Researcher: How does the starting nanobody sit on its target, the type II toxin-antitoxin system ParD family antitoxin from Rhodomicrobium?

Target: MSNTTRFSVSLNNDKGAALRALVESGVYPSLSSAFDSAVDHLLELERQRKAWWEEIARRCDEAEAHPERLLSLEEFVRGLEEQIEQDEAGMPA

Starting design: QVQLQESGGGLVQPGGSLRLSCAASGSISSFQFMGWYRQPPGKQREWVATIWRRGITNYADSVKGRFAISRDNAKNTVYLQMNDLKPEDTAVYYCNALNKDGNSWGQGTQVTVSS

This is the structural model for those sequences.
Amino acid sequence: MSNTTRFSVSLNNDKGAALRALVESGVYPSLSSAFDSAVDHLLELERQRKAWWEEIARRCDEAEAHPERLLSLEEFVRGLEEQIEQDEAGMPA
Amino acid sequence: QVQLQESGGGLVQPGGSLRLSCAASGSISSFQFMGWYRQPPGKQREWVATIWRRGITNYADSVKGRFAISRDNAKNTVYLQMNDLKPEDTAVYYCNALNKDGNSWGQGTQVTVSS
């Protein structure tokens, strides 16, 4: 089986120029290798977002089903908002 | 992310009623919760009510029995029915919502309870 897939894509001129400069300077040995690396990062980001949402949703479903286990709903929501803010602050600008 | 727009605020006499609306730019049926906060003049924002994904509702003690939160998934809108309004209910009311894209806030609608 082939280990490769072909795509035809268009990029914004700014991104295209930056990508070509990375290849021309030797940061990546080829356009294909630069895209492989970019796809690895994209997939890891999507994996992290999915895991984040699944945990948030699990906590919310438990709070809805078992409100008696909470000191207060306000405290639960505030703690959840703090977690969201921390996660967003950790993302690259 | 999701855009939220409140409406329905205004000036009302004590004992009166208002219904606030919060229209969302996307489908609300999958949101984990939507809710209302308020900020009285010169005070910190305080929680008022929440409606959860499966429809359970919760209220702050100060509004229990007087306020009712509900939603219409077909219109992507959450409501706050406010009855027996008191001067201390005077505040800017904010809608919020949590979905997979994060926590979103509206811009607020003014409710003033005065004779």
């Amino acid at each position: 089986m082939s280990n490769t897939t072909r795509f035809s894509v268009s990029l914004n001129n700014d991104k295209g120029a930056a990508l070509r400069a990375l290849v021309e300077s030797g940061v990546y040995p080829s356009l294909s290798s630069a895209f492989d690396s970019a796809v690895d990062h994209l997939l890891e980001l999507e994996r992290q977002r999915k895991a984040w949402w699944e945990e948030i949703a699990r906590r919310c479903d438990e709070a809805e089903a078992h409100p008696e286990r909470l000191l207060s709903l306000e405290e639960f929501v505030r703690g959840l908002e703090e977690q969201i803010e921390q996660d967003e602050a950790g993302m690259p600008a | 992310q999701v855009q939220l727009q409140e409406s329905g605020g205004g000036l009302v006499q004590p004992g009166g009623s208002l219904r606030l609306s919060c229209a969302a730019s996307g489908s609300i049926s999958s949101f984990q919760f939507m809710g209302w906060y308020r900020q009285p003049p010169g005070k910190q924002r305080e929680w008022v009510a929440t409606i959860w994904r499966r429809g359970i509702t919760n209220y702050a003690d100060s509004v229990k029995g007087r306020f009712a939160i509900s939603r219409d998934n077909a219109k992507n809108t959450v409501y706050l029915q406010m009855n027996d309004l008191k001067p201390e209910d005077t505040a800017v009311y904010y809608c919020n919502a949590l979905n997979k894209d994060g926590n979103s806030w509206g811009q607020g609608t003014q409710v003033t309870v005065s004779s």

Modeller: Every structure and binding outcome here is computed, not measured. The nanobody lies against target helices. With each chain numbered sequentially, its CDR1 covers target Cys60, its CDR2 surrounds target Glu64, and its CDR3 reaches target Trp53, Glu81 and Ile84. Each mutant carries binder replacements on the incumbent, the best design so far.

Researcher: Gln32Ala and Lys100Glu replace residues resting on target Trp53, the glutamine also on Ala57 and Cys60. Is this mutant predicted to bind worse?

Modeller: No, about equally, so the incumbent stays. Its placement is uncertain, leaving the tie unexplained.

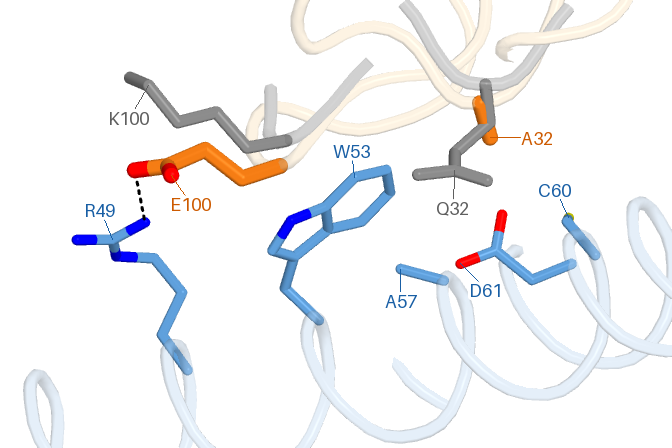
Gln32Ala and Lys100Glu near target Trp53 and Cys60, with old side chains gray, new ones orange and target residues blue. The close-ups each come from a single predicted structure, whose polar contacts are dashed; the description keeps to bonds found in a majority of the models.

Researcher: Gln32Phe puts a ring at that glutamine's site. Is the predicted effect on affinity positive, negative or null?

Modeller: Negative. No reliable pose emerges; a rigid ring may fit poorly beside target Trp53 and Ala57.

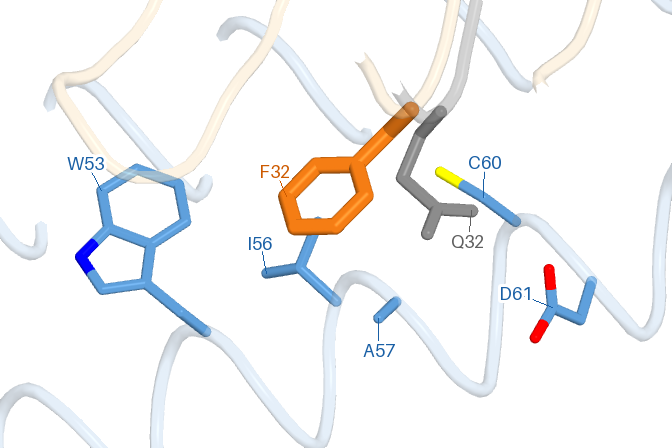
Gln32Phe beside target Trp53, Ala57 and Cys60.

Researcher: Binder Asn99 only grazes target Trp53. Would swapping the incumbent for Asn99Ser improve our hit?

Modeller: No, the predicted change is lateral. Binder Lys100 gains a backbone hydrogen bond to target Arg49, but serine remains peripheral, probably explaining the tie.

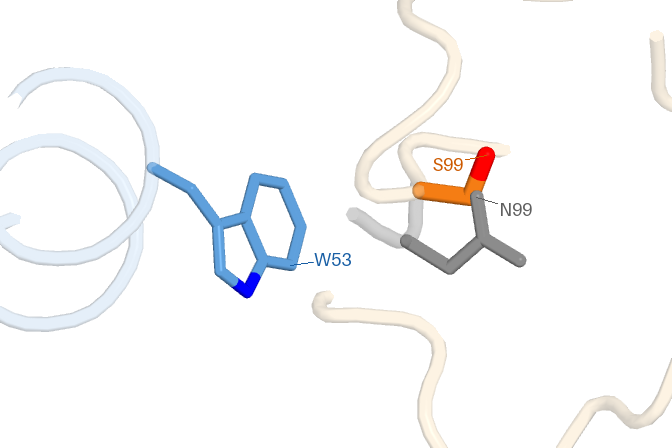
Asn99Ser beside target Trp53.

Researcher: Binder Leu98 lies against target Trp53 and Ile84, Gly102 skims target Trp52, and Asn103 hydrogen-bonds to target Glu81. How would Leu98Thr, Gly102Asp and Asn103Asp change engagement?

Modeller: They weaken predicted engagement, with no dependable pose. Losing hydrophobic bulk or adding acids near target glutamates could be responsible.

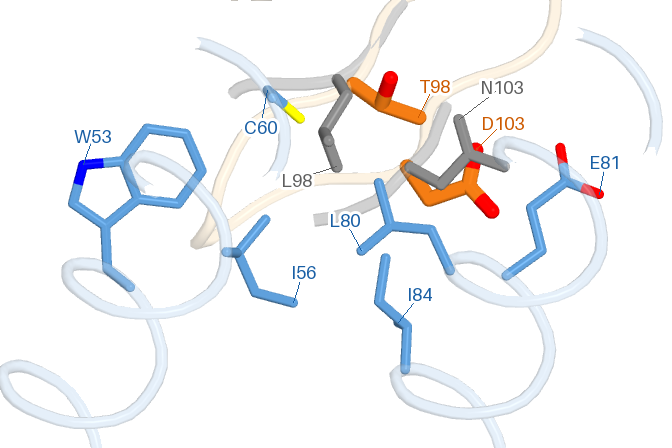
Leu98Thr and Asn103Asp, overlaid on the earlier pose, near target Trp53, Glu81 and Ile84.

Researcher: Arg53Asn removes a salt bridge to target Asp61, while Gly102Ile enlarges that peripheral glycine. Should we expect worse binding?

Modeller: Yes, worse is predicted. The geometry is unresolved, so lost charge pairing and loop crowding both remain possible.

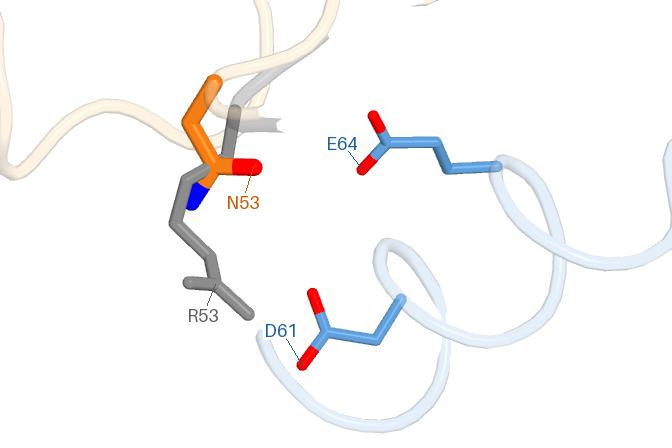
Arg53Asn, overlaid on the earlier pose, near target Asp61 and Glu64.

Researcher: Gln32Met, Phe33Leu and Asn99Ile change two neighbours of target Trp53 and a ring contacting target Cys60 and Leu80. What is the effect on affinity?

Modeller: Negative, as modelled, without a trustworthy pose. Losing the ring may matter, but no replacement is isolated.

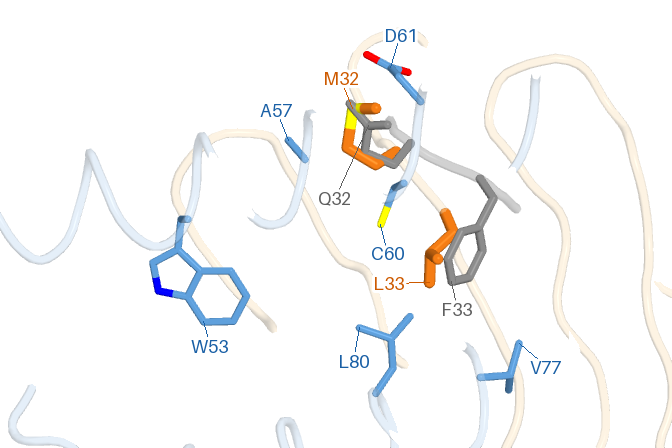
Gln32Met and Phe33Leu near target Trp53, Cys60 and Leu80.

Researcher: Binder Trp52 covers target Cys60, Ala63, Glu64, Leu73 and Phe76. Would Trp52Phe, with Gln32Met and Asn103Lys at the sites already described, improve our hit?

Modeller: No, predicted binding is similar. Phenylalanine loses target Cys60 and Ala63 but reaches Val77, methionine loses target Trp53, and lysine contacts target Glu81 and salt-bridges Glu85. Gains may offset losses.

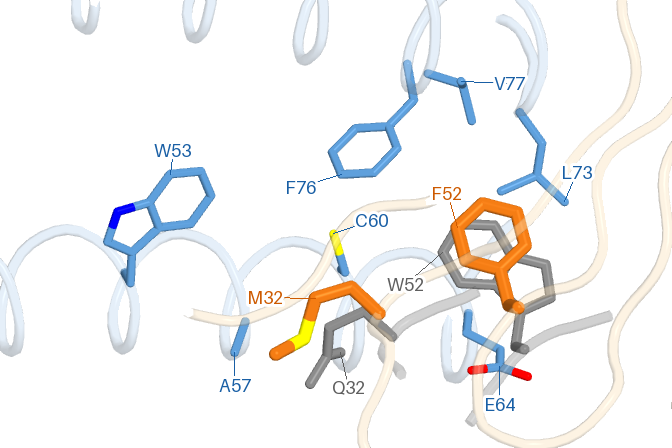
Trp52Phe and Gln32Met near target Cys60, Leu73, Phe76 and Val77.

Researcher: How would Phe33Tyr, adding a hydroxyl to the ring against target Cys60 and Leu80, change engagement?

Modeller: It strengthens predicted engagement and becomes the incumbent. Tyrosine keeps target Cys60, trades Leu80 for Val77 and Glu81, and hydrogen-bonds to Glu81. It probably suits this boundary between nonpolar surface and a carboxylate.

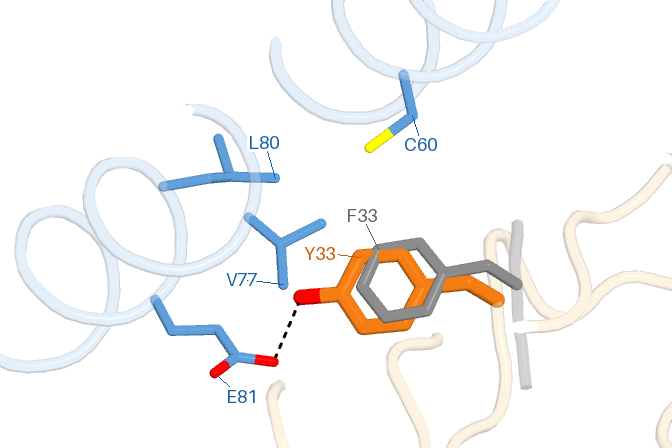
Phe33Tyr among target Cys60, Val77, Leu80 and Glu81.

Researcher: Trp52Val shrinks the residue over target Leu73 and Phe76, and Asn99Arg changes one grazing target Trp53. Is this mutant going to bind worse?

Modeller: Yes, far worse in the prediction, with no settled pose. Valine probably cannot cover that patch, though arginine may contribute.

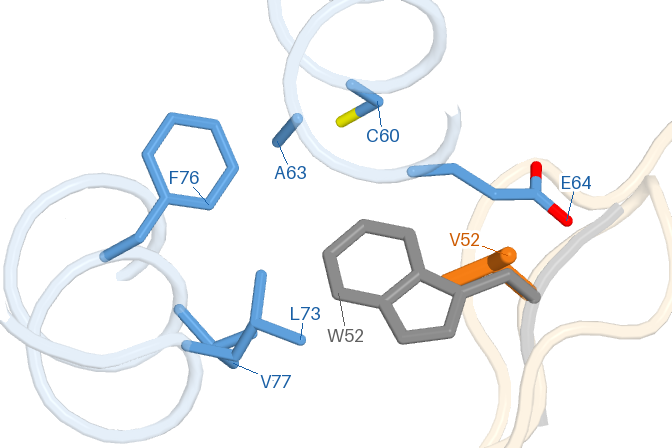
Trp52Val, overlaid on the earlier pose, near target Leu73 and Phe76.

Researcher: Binder Gly102 now brushes target Arg49 and Glu88. Is Gly102Trp positive, negative or null for predicted affinity?

Modeller: Strongly negative. The mutant cannot be placed reliably. Such marginal contacts don't explain the loss; perhaps the loop needs glycine's smallness or flexibility.

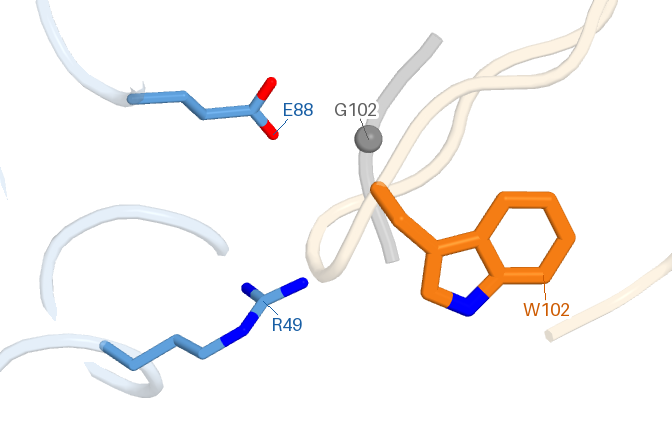
Gly102Trp, overlaid on the earlier pose, near target Arg49 and Glu88.

Researcher: Leu98Tyr, Asn99Phe and Asn103Trp replace residues along target Trp53, Ile84 and Glu81. Would adopting them improve our hit?

Modeller: No, they are a large predicted setback. No clear arrangement emerges; together, the rings may overcrowd CDR3.

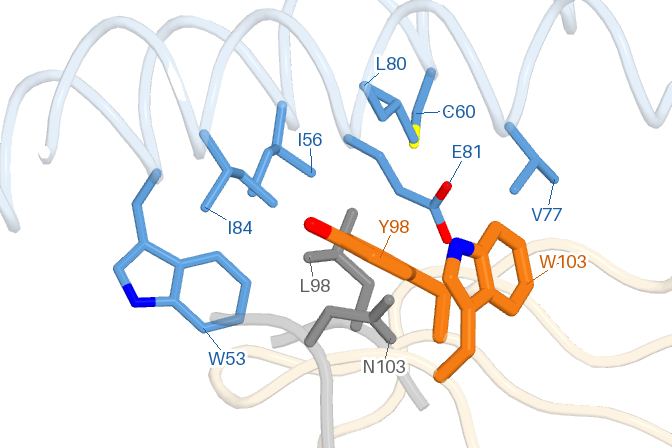
Leu98Tyr and Asn103Trp near target Trp53, Glu81 and Ile84.

Researcher: Gln32Gly removes the side chain against target Trp53, Ala57 and Cys60. How would engagement change?

Modeller: It is predicted to weaken, with the pose in doubt. Since alanine is tolerated alongside Lys100Glu, glycine may loosen the loop or remove the last useful packing.

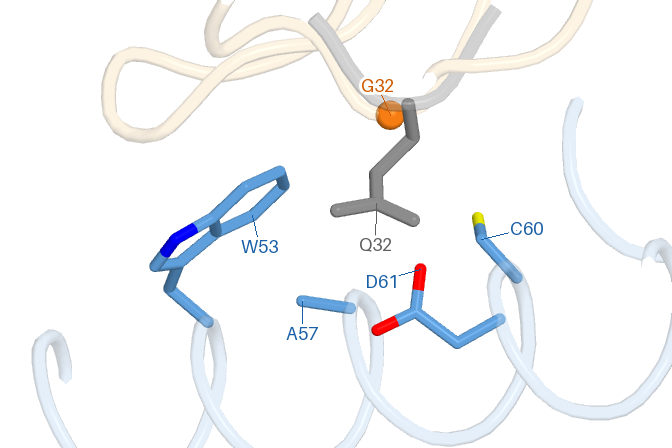
Gln32Gly beside target Trp53, Ala57 and Cys60.

Researcher: Binder Asn99 skims target Trp53, while binder Lys100 rests on it and makes a backbone hydrogen bond to target Arg49. Will Asn99Thr with Lys100Pro bind worse?

Modeller: No, it is predicted to bind better, and both carry forward. Threonine stays peripheral and proline meets target Ala57. Binder Gln32 gains a hydrogen bond to target Asp61, and binder Arg45 a salt bridge to target Glu85, although binder Leu98 leaves target Ile84. Proline may stiffen the loop, but its contribution isn't isolated.

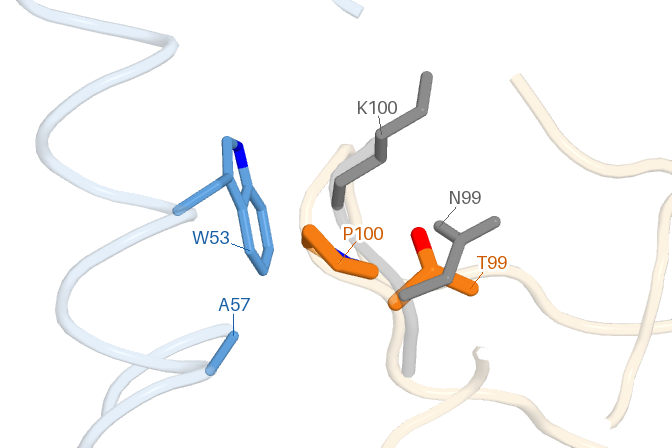
Lys100Pro and Asn99Thr near target Trp53 and Ala57, with the old binder overlaid on the new pose.

Researcher: Arg53Lys alters the partner of target Asp61, and Thr99Ser a residue brushing target Trp53. What is the predicted effect on affinity?

Modeller: Essentially null, so neither is kept. Serine has no stable contact and CDR2 sheds some contacts, but lysine preserves the salt bridge, suggesting positive charge suffices.

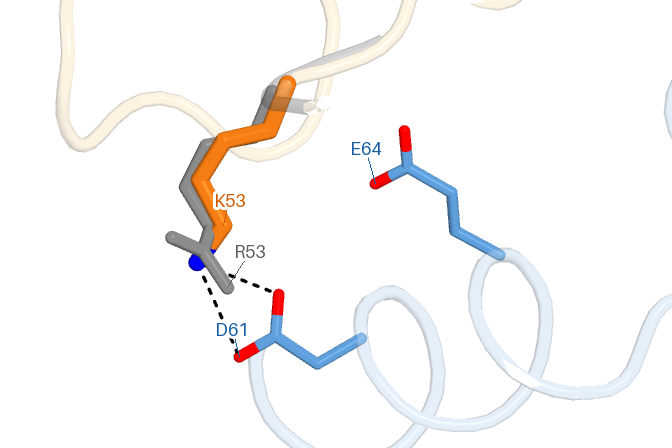
Arg53Lys beside target Asp61 and Glu64.

Researcher: Binder Trp52 still covers target Leu73, Phe76 and Val77, and binder Gly102 now skims target Trp53. Would Trp52His with Gly102Asn improve on the incumbent?

Modeller: No, a major setback is predicted, without a credible pose. Smaller, more polar histidine may suit the patch poorly, or losing glycine may hurt.

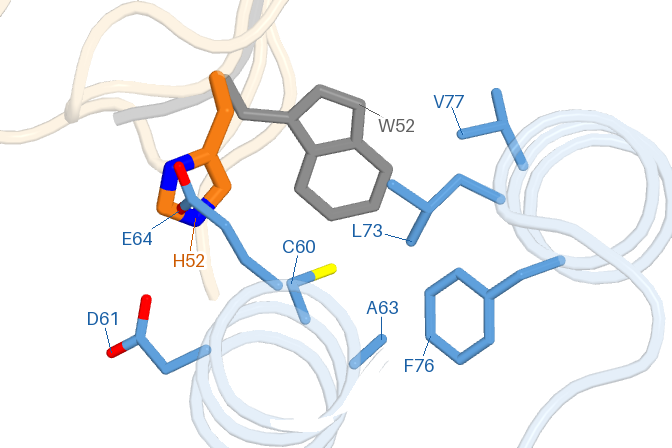
Trp52His, overlaid on the earlier pose, near target Leu73, Phe76 and Val77.

Researcher: Binder Gln32 contacts target Ala57, Cys60 and Asp61, Thr99 grazes target Trp53, and Asn103 contacts target Trp53, Ile84 and Glu81. How would Gln32Glu, Thr99Ser and Asn103Leu change engagement?

Modeller: They strengthen predicted engagement, giving a new incumbent. Glutamate regains target Trp53, despite sitting near the like-charged Asp61. Leucine lies along target Glu81 and Glu85, with a backbone hydrogen bond to Glu88. Binder Tyr37 hydrogen-bonds to target Glu81 and binder Leu98 recovers target Ile84, while binder Arg45 loses its bridge. Better packing may outweigh the charge penalties, though no single replacement earns the credit.

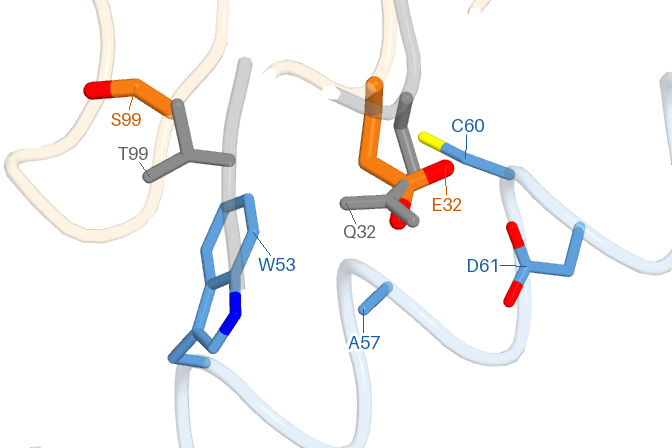
Gln32Glu and Thr99Ser near target Trp53, Cys60 and Asp61.

Researcher: Trp52Gly strips the ring from target Leu73 and Phe76, and Pro100Gln replaces a residue now contacting target Arg49 and Trp53. Is predicted binding worse?

Modeller: Yes, far worse. Placement is unreliable; an uncovered hydrophobic patch and a looser CDR3 are both plausible causes.

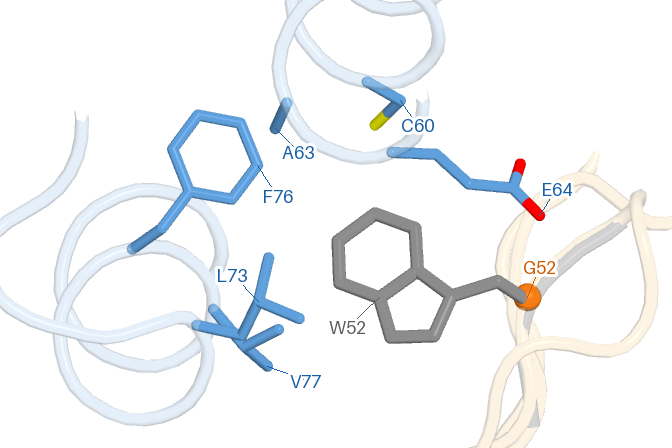
Trp52Gly, overlaid on the earlier pose, near target Leu73 and Phe76.

Researcher: Leu103Gln makes the side chain along target Glu81 and Glu85 polar. Is the predicted effect on affinity positive, negative or null?

Modeller: Sharply negative. Glutamine keeps target Glu81 and the backbone bond to Glu88 but loses Glu85. Leucine may fit the glutamates' carbon stems better, though earlier designs tolerate asparagine or lysine here, and the contacts hardly explain so large a drop.

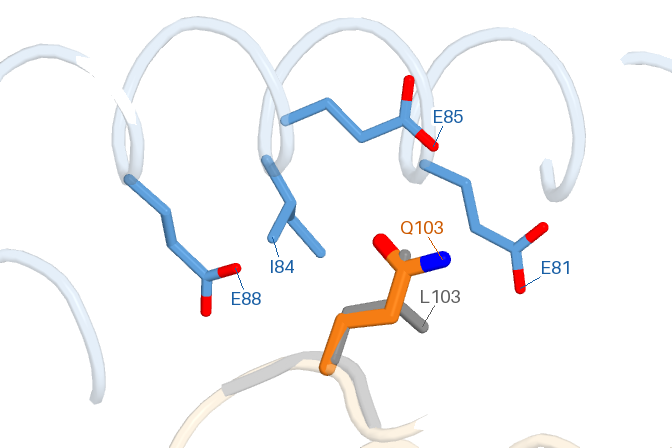
Leu103Gln near target Glu81, Glu85 and Glu88.

Researcher: Which design is best overall?

Modeller: The one carrying Gln32Glu, Phe33Tyr, Asn99Ser, Lys100Pro and Asn103Leu. It is predicted to bind far better than the start, with moderate confidence in its interface.

Final design: QVQLQESGGGLVQPGGSLRLSCAASGSISSFEYMGWYRQPPGKQREWVATIWRRGITNYADSVKGRFAISRDNAKNTVYLQMNDLKPEDTAVYYCNALSPDGLSWGQGTQVTVSS

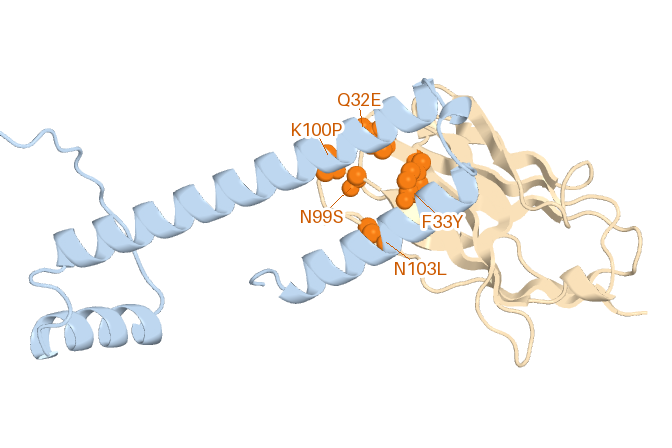
The final complex, with target pale blue, binder pale orange and side chains differing from the start as orange spheres.

Researcher: What does this target want from a binder?

Modeller: The predictions favor a large hydrophobic aromatic at binder position 52 over target Leu73 and Phe76, tyrosine at 33 bonding to target Glu81, and a positive charge at 53 facing target Asp61. In CDR3, they favor leucines at 98 and 103 against the helices, glycine at 102, and proline at 100 alongside a small polar residue at 99.

They disfavor phenylalanine or glycine at binder position 32, tryptophan at 102 and glutamine at 103. Replacing binder Trp52 with valine, histidine or glycine, or crowding CDR3 with aromatics, also looks harmful, though that evidence comes from combined replacements.